The starting design is a 72-residue minibinder that lays two helices against its target, an IS110 family transposase from Actinomycetes. Every structure here is modeled, and every verdict on binding is a prediction drawn from the modeled interface, not a measurement.

The target sequence: PGGEIYLSFPGLGNRLAARIAGEIGDHIEQFNSPNALQCYAGTAPVTRRSGRSELVVARRLAHNRYLGAAVHQWAFCSLRRSRWARAFYDTKIANGKSHHSALRALANRWLEILWHCLTHTVRYDETVHIRNLHTQPAA

The starting binder: DDDEIYEMLEDIDEQIMYVYFLFIDYDEALKDPDADEDEIEYYLEFLMMAIDDLMEMIFDFIKFLKKKKKKQ

Here is the predicted structure of the unmutated complex.
């Protein structure tokens, strides 16, 4: 029913698309925000600030670890198929992030975009996403 | 059918690359004296799941080839 939306994303082939769609289910409205979906997948970063220091803790409590693993792999596959995804990843690496952390951050951004596309019943459009990059900095 | 065989092989190849990528991250975490044990377990979990997926993909490919052989 929404399969063409999933397949419109770079790096999201039939096998990964089916897995991700199966884990999210048919009712995207169950996630009332992109953050809700991101937390469900376990990709949302947890940043703690206490005035003296910043501790960025990788999200380790995935409620749906199969979804989390699938979207991490999606991020990996997207690197060769999306210029903005590659640039996003490369920027994280240049800023000293580990490869795993960079992919988790990319997966988190992919889920935000996916939530929007599923909620509004639109296919992914790389041009539109590139236009929006300035307003949604990576977490 | 020949297009499907190549697509399945490409998917398997990409899965192998991803497994290798995850192993590198896991191996680096094991060697890092500052790495948290929970972080190491998290990397291992992803690696194990990716290996399980690879095994399933290979079994599905073999099953597909057997089914194709029966039809010919």

On the binder's first helix, E14 pairs with the target's R80 and R81, while Y18 and F21 cover a patch around target F76. On the second, binder Y42, Y43 and F46 gather at target H100, and E45, M49, D53 and M57 continue past the target's R65, Y66, R19 and R15. Each mutant is built on the best design so far, the incumbent, and compared with it.

The first mutant changes D to F at position 53, where the aspartate forms a salt bridge with target R19. The calculation strongly favors it, and it becomes the incumbent. F53 rests against the same arginine, and binder Y42 moves from target H100 to H63. Arginine offers a flat head and a hydrocarbon stem as well as a charge, so a ring may cover it more profitably.

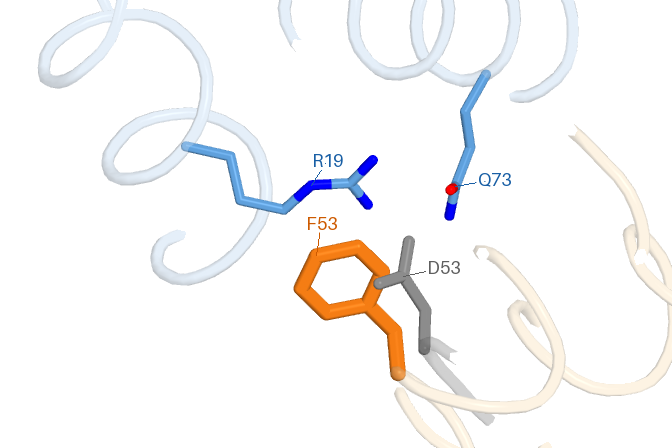
D to F at position 53 beside target R19 and Q73, with the old side chain gray, the new one orange and target residues blue. Here and below, any dashes link polar atoms that lie close in one sampled model; the description keeps to bonds found in a majority of the models.

Next come D to E at position 11, which has no steady target contact, and M to I at position 49, which touches target Y66 and A69. The pair is predicted to be very harmful. E11 gains a salt bridge to target R15 and I49 keeps methionine's partners, but binder Y42 leaves target H63. Branched isoleucine may fit poorly, though this mutant cannot separate the mutations.

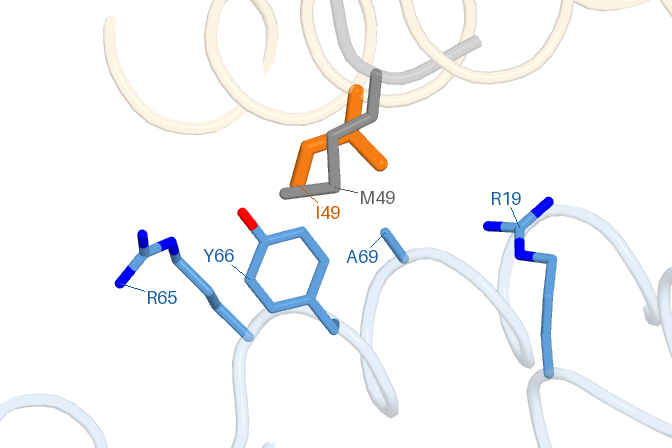
M to I at position 49, with target R19, R65, Y66 and A69.

F to L at position 21 replaces a ring lying on target F76, H99, H100 and L103, and E to H at position 45 replaces the charge partner of target R65. This mutant is disfavored by the calculation. The binder shifts, with L21 reaching only H99, while H45 touches target R65 and Y66 and hydrogen bonds to the R65 backbone. Either the reduced packing or the lost salt bridge could be responsible.

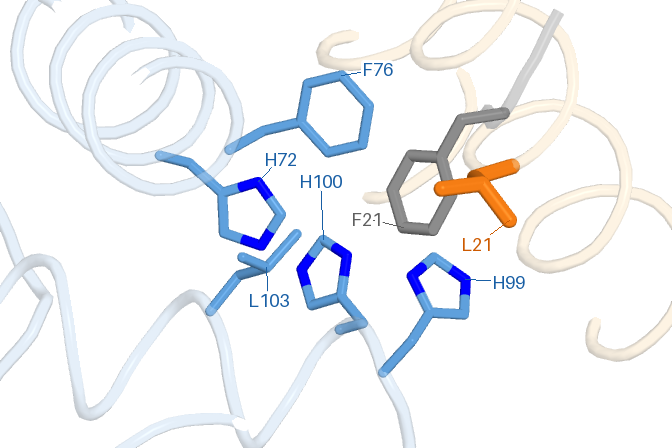
F to L at position 21, with target F76, H99, H100 and L103.

Another mutant combines Y to E at position 42 with Y to I at position 43. The first tyrosine contacts target R59 and H63, the second target H100. Together the mutations are predicted to be helpful, and both join F53 in the incumbent. E42 hydrogen bonds to H100 and forms a salt bridge with target R104, I43 stays on H100, and binder E39 now engages target S98 and H100. This polar network plausibly explains the gain, but neither mutation is tested alone.

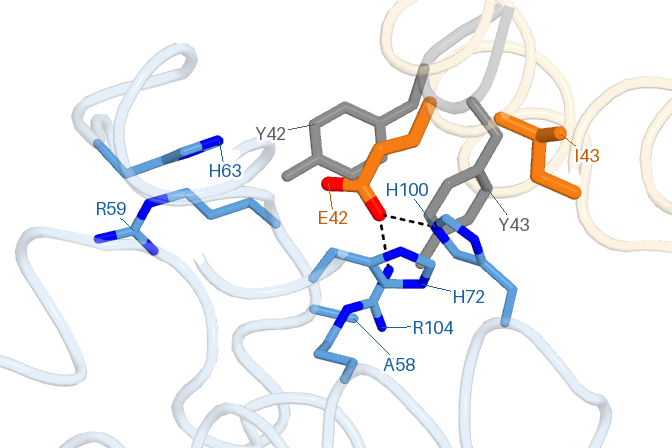
Y to E at position 42 and Y to I at position 43, with target R59, H63, H100 and R104.

F to Y at position 46 adds a hydroxyl to a ring nestled among target G68, A69, H72 and H100. It is predicted to be harmless but brings no gain, so the incumbent stands. Tyrosine keeps the same neighbors, suggesting that the ring does the work and the hydroxyl is simply accommodated.

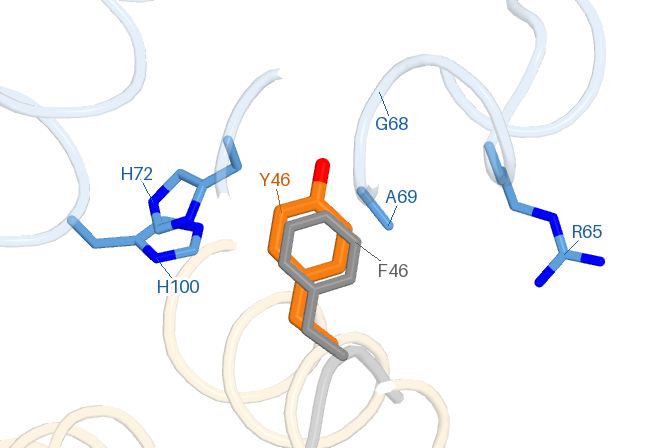
F to Y at position 46, with target G68, A69, H72 and H100.

M to R at position 8, a site with no steady contact, comes with M to F at position 57, which leans on target R15. The calculation is indifferent, and neither is kept. F57 still lies against R15, while R8 brings a like charge near it and binder D11 gains a salt bridge to it. These effects may cancel, or each may be small.

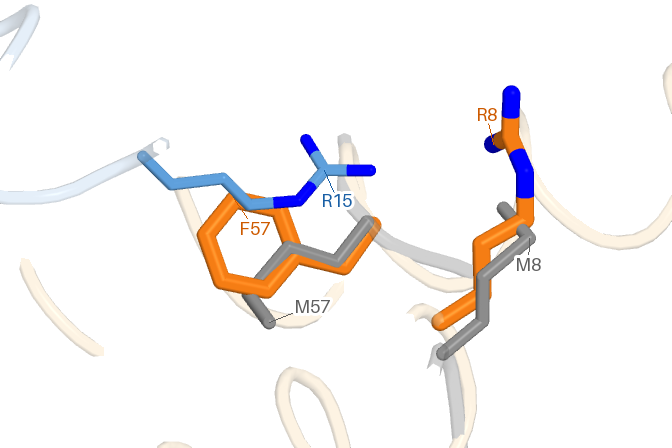
M to F at position 57 and M to R at position 8, with target R15.

The following mutant carries D to Q at position 38, which lacks a steady partner, and F to M at position 46, in the patch from target G68 to H100. It is predicted to be harmful. Q38 finds no partner either, and M46 keeps target A69, H72 and H100 but loses G68. Removing the ring is the likelier cause, although the lost negative charge could also matter.

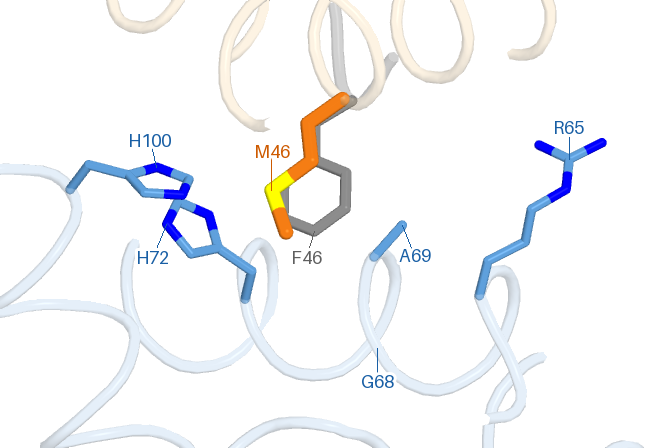
F to M at position 46, with target G68, A69, H72 and H100.

D to E at position 11 now appears alone, lengthening an acid with no steady hold on the target. The change is predicted to be harmless, and the incumbent stays. E11 touches target R15 to no evident benefit. That points to isoleucine 49 as the problem in the earlier pair, with the caveat that the incumbent has since changed.

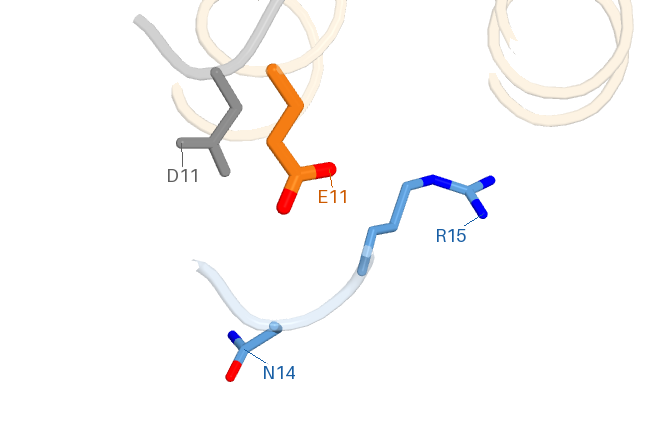
D to E at position 11, with target N14 and R15.

E to P at position 39 alters a residue that hydrogen bonds to target S98 and touches H100, while M to I at position 57 alters a neighbor of target R15. The calculation strongly disfavors the result. The binder shifts, P39 only grazes target R104, and I57 hardly reaches R15. Proline cannot make glutamate's hydrogen bond and may disturb the helix, but isoleucine's shorter reach could share the blame.

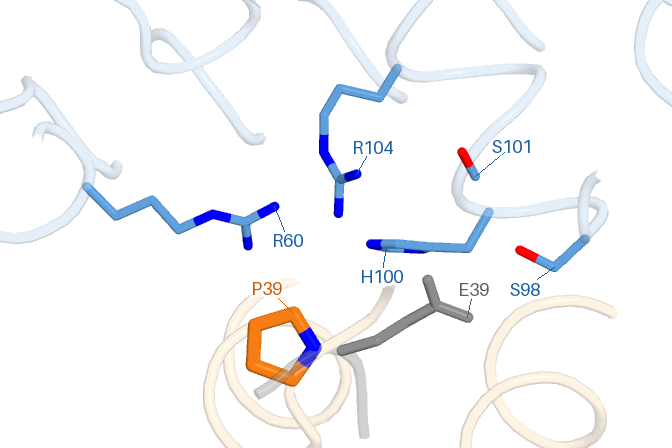
E to P at position 39, with target S98, H100, S101 and R104.

F to H at position 21, on target F76, H99 and L103, is paired with F to Y at position 46, beside target A69 and H72. The prediction is that this is very harmful. Y46 keeps its contacts, but H21 loses H99, and binder Y18 loses its hydrogen bond to the backbone of target Q73. Since Y46 alone is tolerated, histidine is the probable culprit, perhaps too small and polar for this patch.

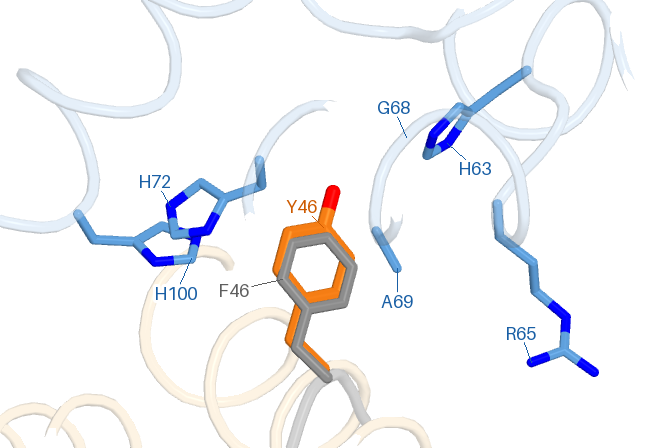
F to Y at position 46 in the double mutant, with target G68, A69, H72 and H100.

Q to N at position 15 shortens a side chain that hydrogen bonds to target Q73, and D to M at position 25 replaces one that just brushes target H99 and H100. The combination is disfavored by the calculation. M25 settles against both histidines, but N15 scarcely reaches Q73. The added packing may fail to repay the lost hydrogen bond, or methionine may carry its own cost.

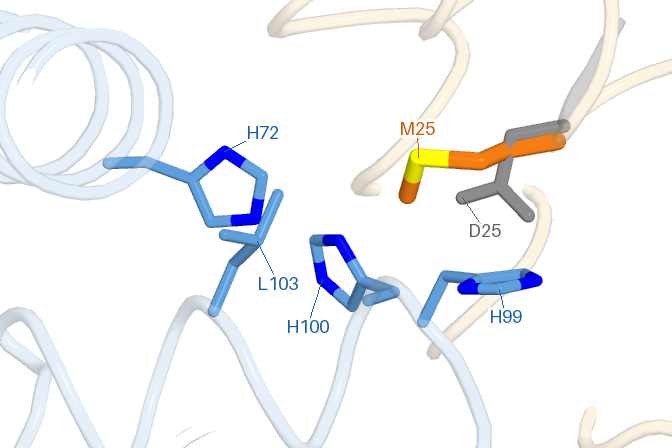
D to M at position 25, with target H72, H99, H100 and L103.

E to A at position 10, which has no steady contact, accompanies Y to F at position 18. That tyrosine lies against target H72, Q73 and F76, hydrogen bonding to H72 and the Q73 backbone. This mutant is predicted to be harmful. A10 remains unengaged, and F18 preserves the packing without the hydrogen bonds, which casts suspicion on the missing hydroxyl.

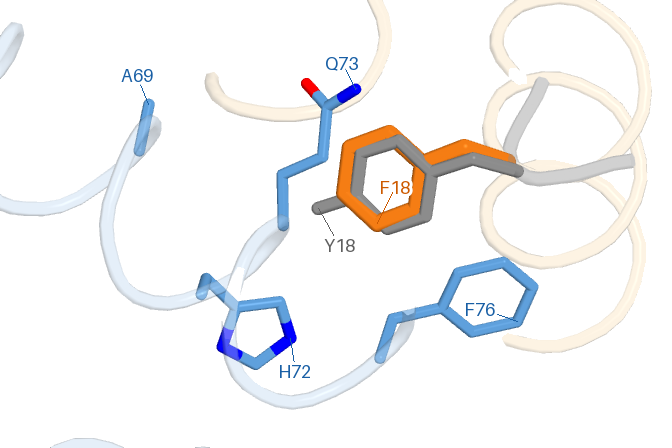
Y to F at position 18, with target A69, H72, Q73 and F76.

M to I at position 17 changes a residue resting on target R80, and Y to P at position 18 changes the ring on target H72, Q73 and F76. They are strongly disfavored by the calculation. I17 turns to F76, P18 touches only Q73, and binder F21 loses target H99 and L103. Proline removes the aromatic ring and a backbone hydrogen bond donor, so it probably damages both interface and helix.

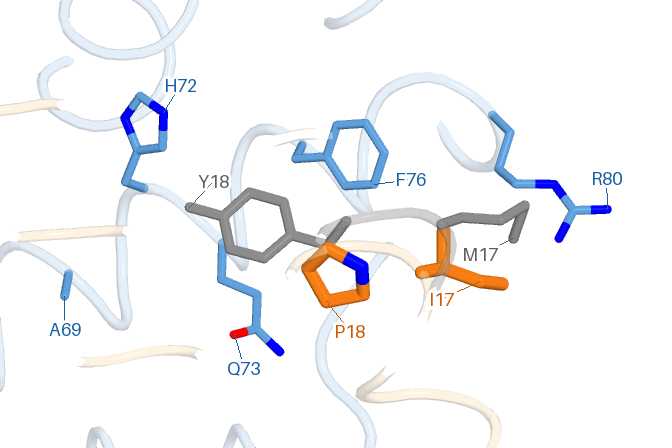
Y to P at position 18 and M to I at position 17, with target H72, Q73, F76 and R80.

Y to W at position 18 enlarges the ring beside target H72 and Q73, while E to G at position 42 removes the side chain holding target H100 and R104. This is predicted to be very harmful. The binder cannot be placed reliably, so there are no new contacts to interpret. Tryptophan might crowd its site, and flexible glycine might loosen the second helix.

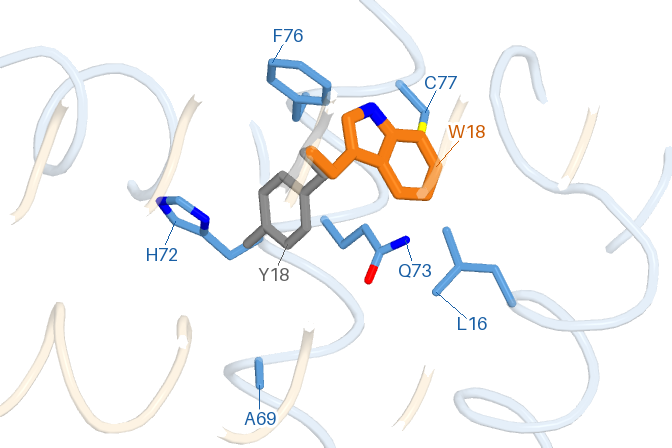
Y to W at position 18, laid onto the incumbent's pose, with target H72, Q73, F76 and C77.

E to D at position 14 shortens the acid that touches target C77 and bridges R80 and R81. With it comes E to Y at position 39, next to target S98 and H100. The calculation disfavors this mutant by a wide margin. Y39 retains glutamate's contacts, whereas D14 holds only R80. That suggests reach matters at position 14, though tyrosine's bulk and lack of charge may contribute.

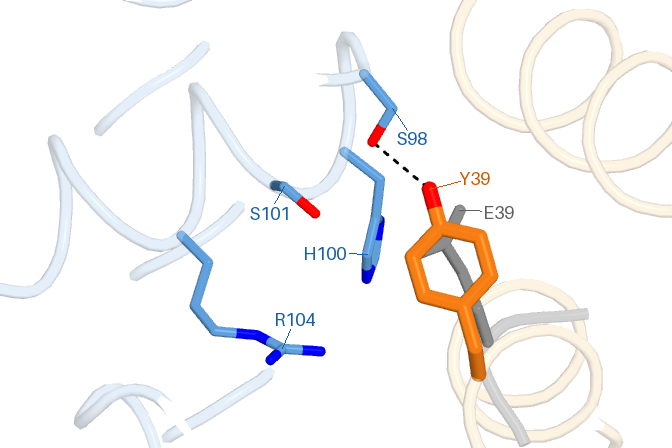
E to Y at position 39, with target S98, H100, S101 and R104.

E to P at position 14 and Y to K at position 18 replace the partners of target R80 and R81 and of target H72, Q73 and F76. The pair is predicted to be very harmful. No trustworthy arrangement of the complex emerges. Plausibly, proline strains the helix and forfeits the salt bridges, while lysine brings positive charge to an already basic surface.

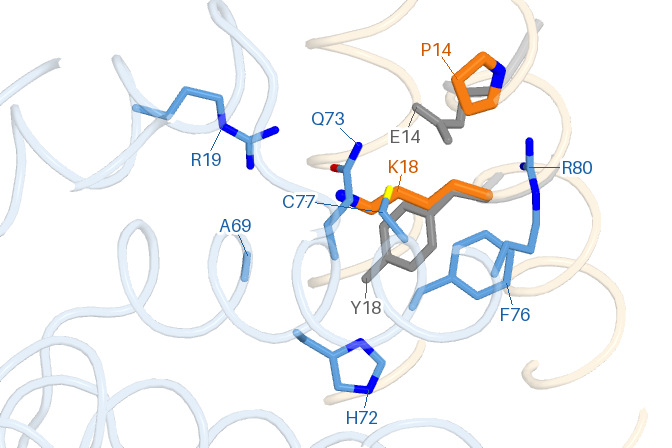
Y to K at position 18 and E to P at position 14, laid onto the incumbent's pose, with target H72, Q73, F76 and R80.

Y to F at position 18, made alone, removes the hydroxyl that bonds to target H72 and the Q73 backbone. It is disfavored by the calculation. The ring keeps its neighbors, but the hydrogen bonds disappear and binder E14 slips off target C77. The hydroxyl thus appears to matter, and its loss could account for the earlier result with alanine at position 10.

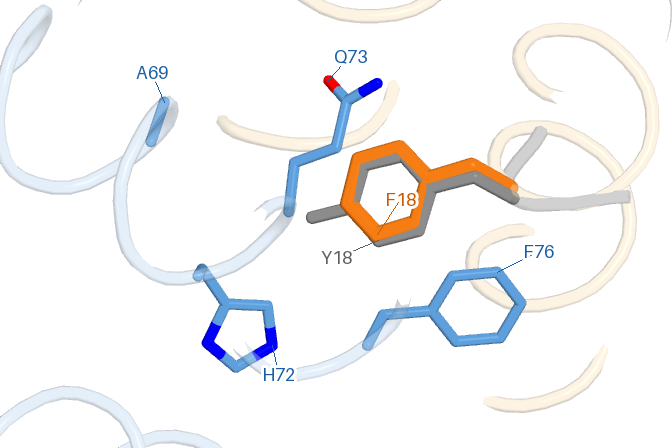
Y to F at position 18 alone, with target A69, H72, Q73 and F76.

The best design overall carries D to F at position 53, Y to E at position 42 and Y to I at position 43. The calculation strongly favors it over the start, and its interface is modeled with confidence.

The final binder: DDDEIYEMLEDIDEQIMYVYFLFIDYDEALKDPDADEDEIEEILEFLMMAIDFLMEMIFDFIKFLKKKKKKQ

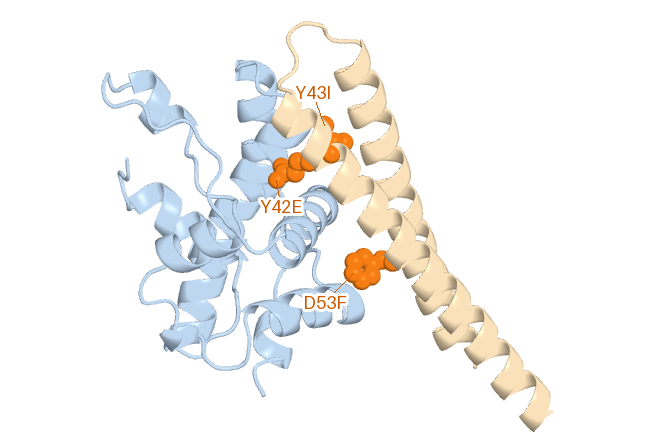
The final complex, with the target pale blue, the binder pale orange and side chains that differ from the start as orange spheres.

Against this arginine- and histidine-rich surface, the predictions favor aromatic rings flanked by long acidic side chains. On the binder's first helix, they favor tyrosine at position 18, which both packs and hydrogen bonds at target H72 and Q73. Paired mutations also suggest keeping glutamate at 14 for target R80 and R81, glutamine at 15 for target Q73, and phenylalanine at 21 for the patch around target L103.

On the second helix, the predictions favor phenylalanine over aspartate at 53, against target R19, and accept phenylalanine or tyrosine at 46. With less certainty, they favor glutamates at 39 and 42 and isoleucine at 43 around target H100, plus methionine at 49. They argue against proline or glycine in the contact helices and against shortening side chains that already reach a partner, while extra contacts with target R15 bring no predicted gain.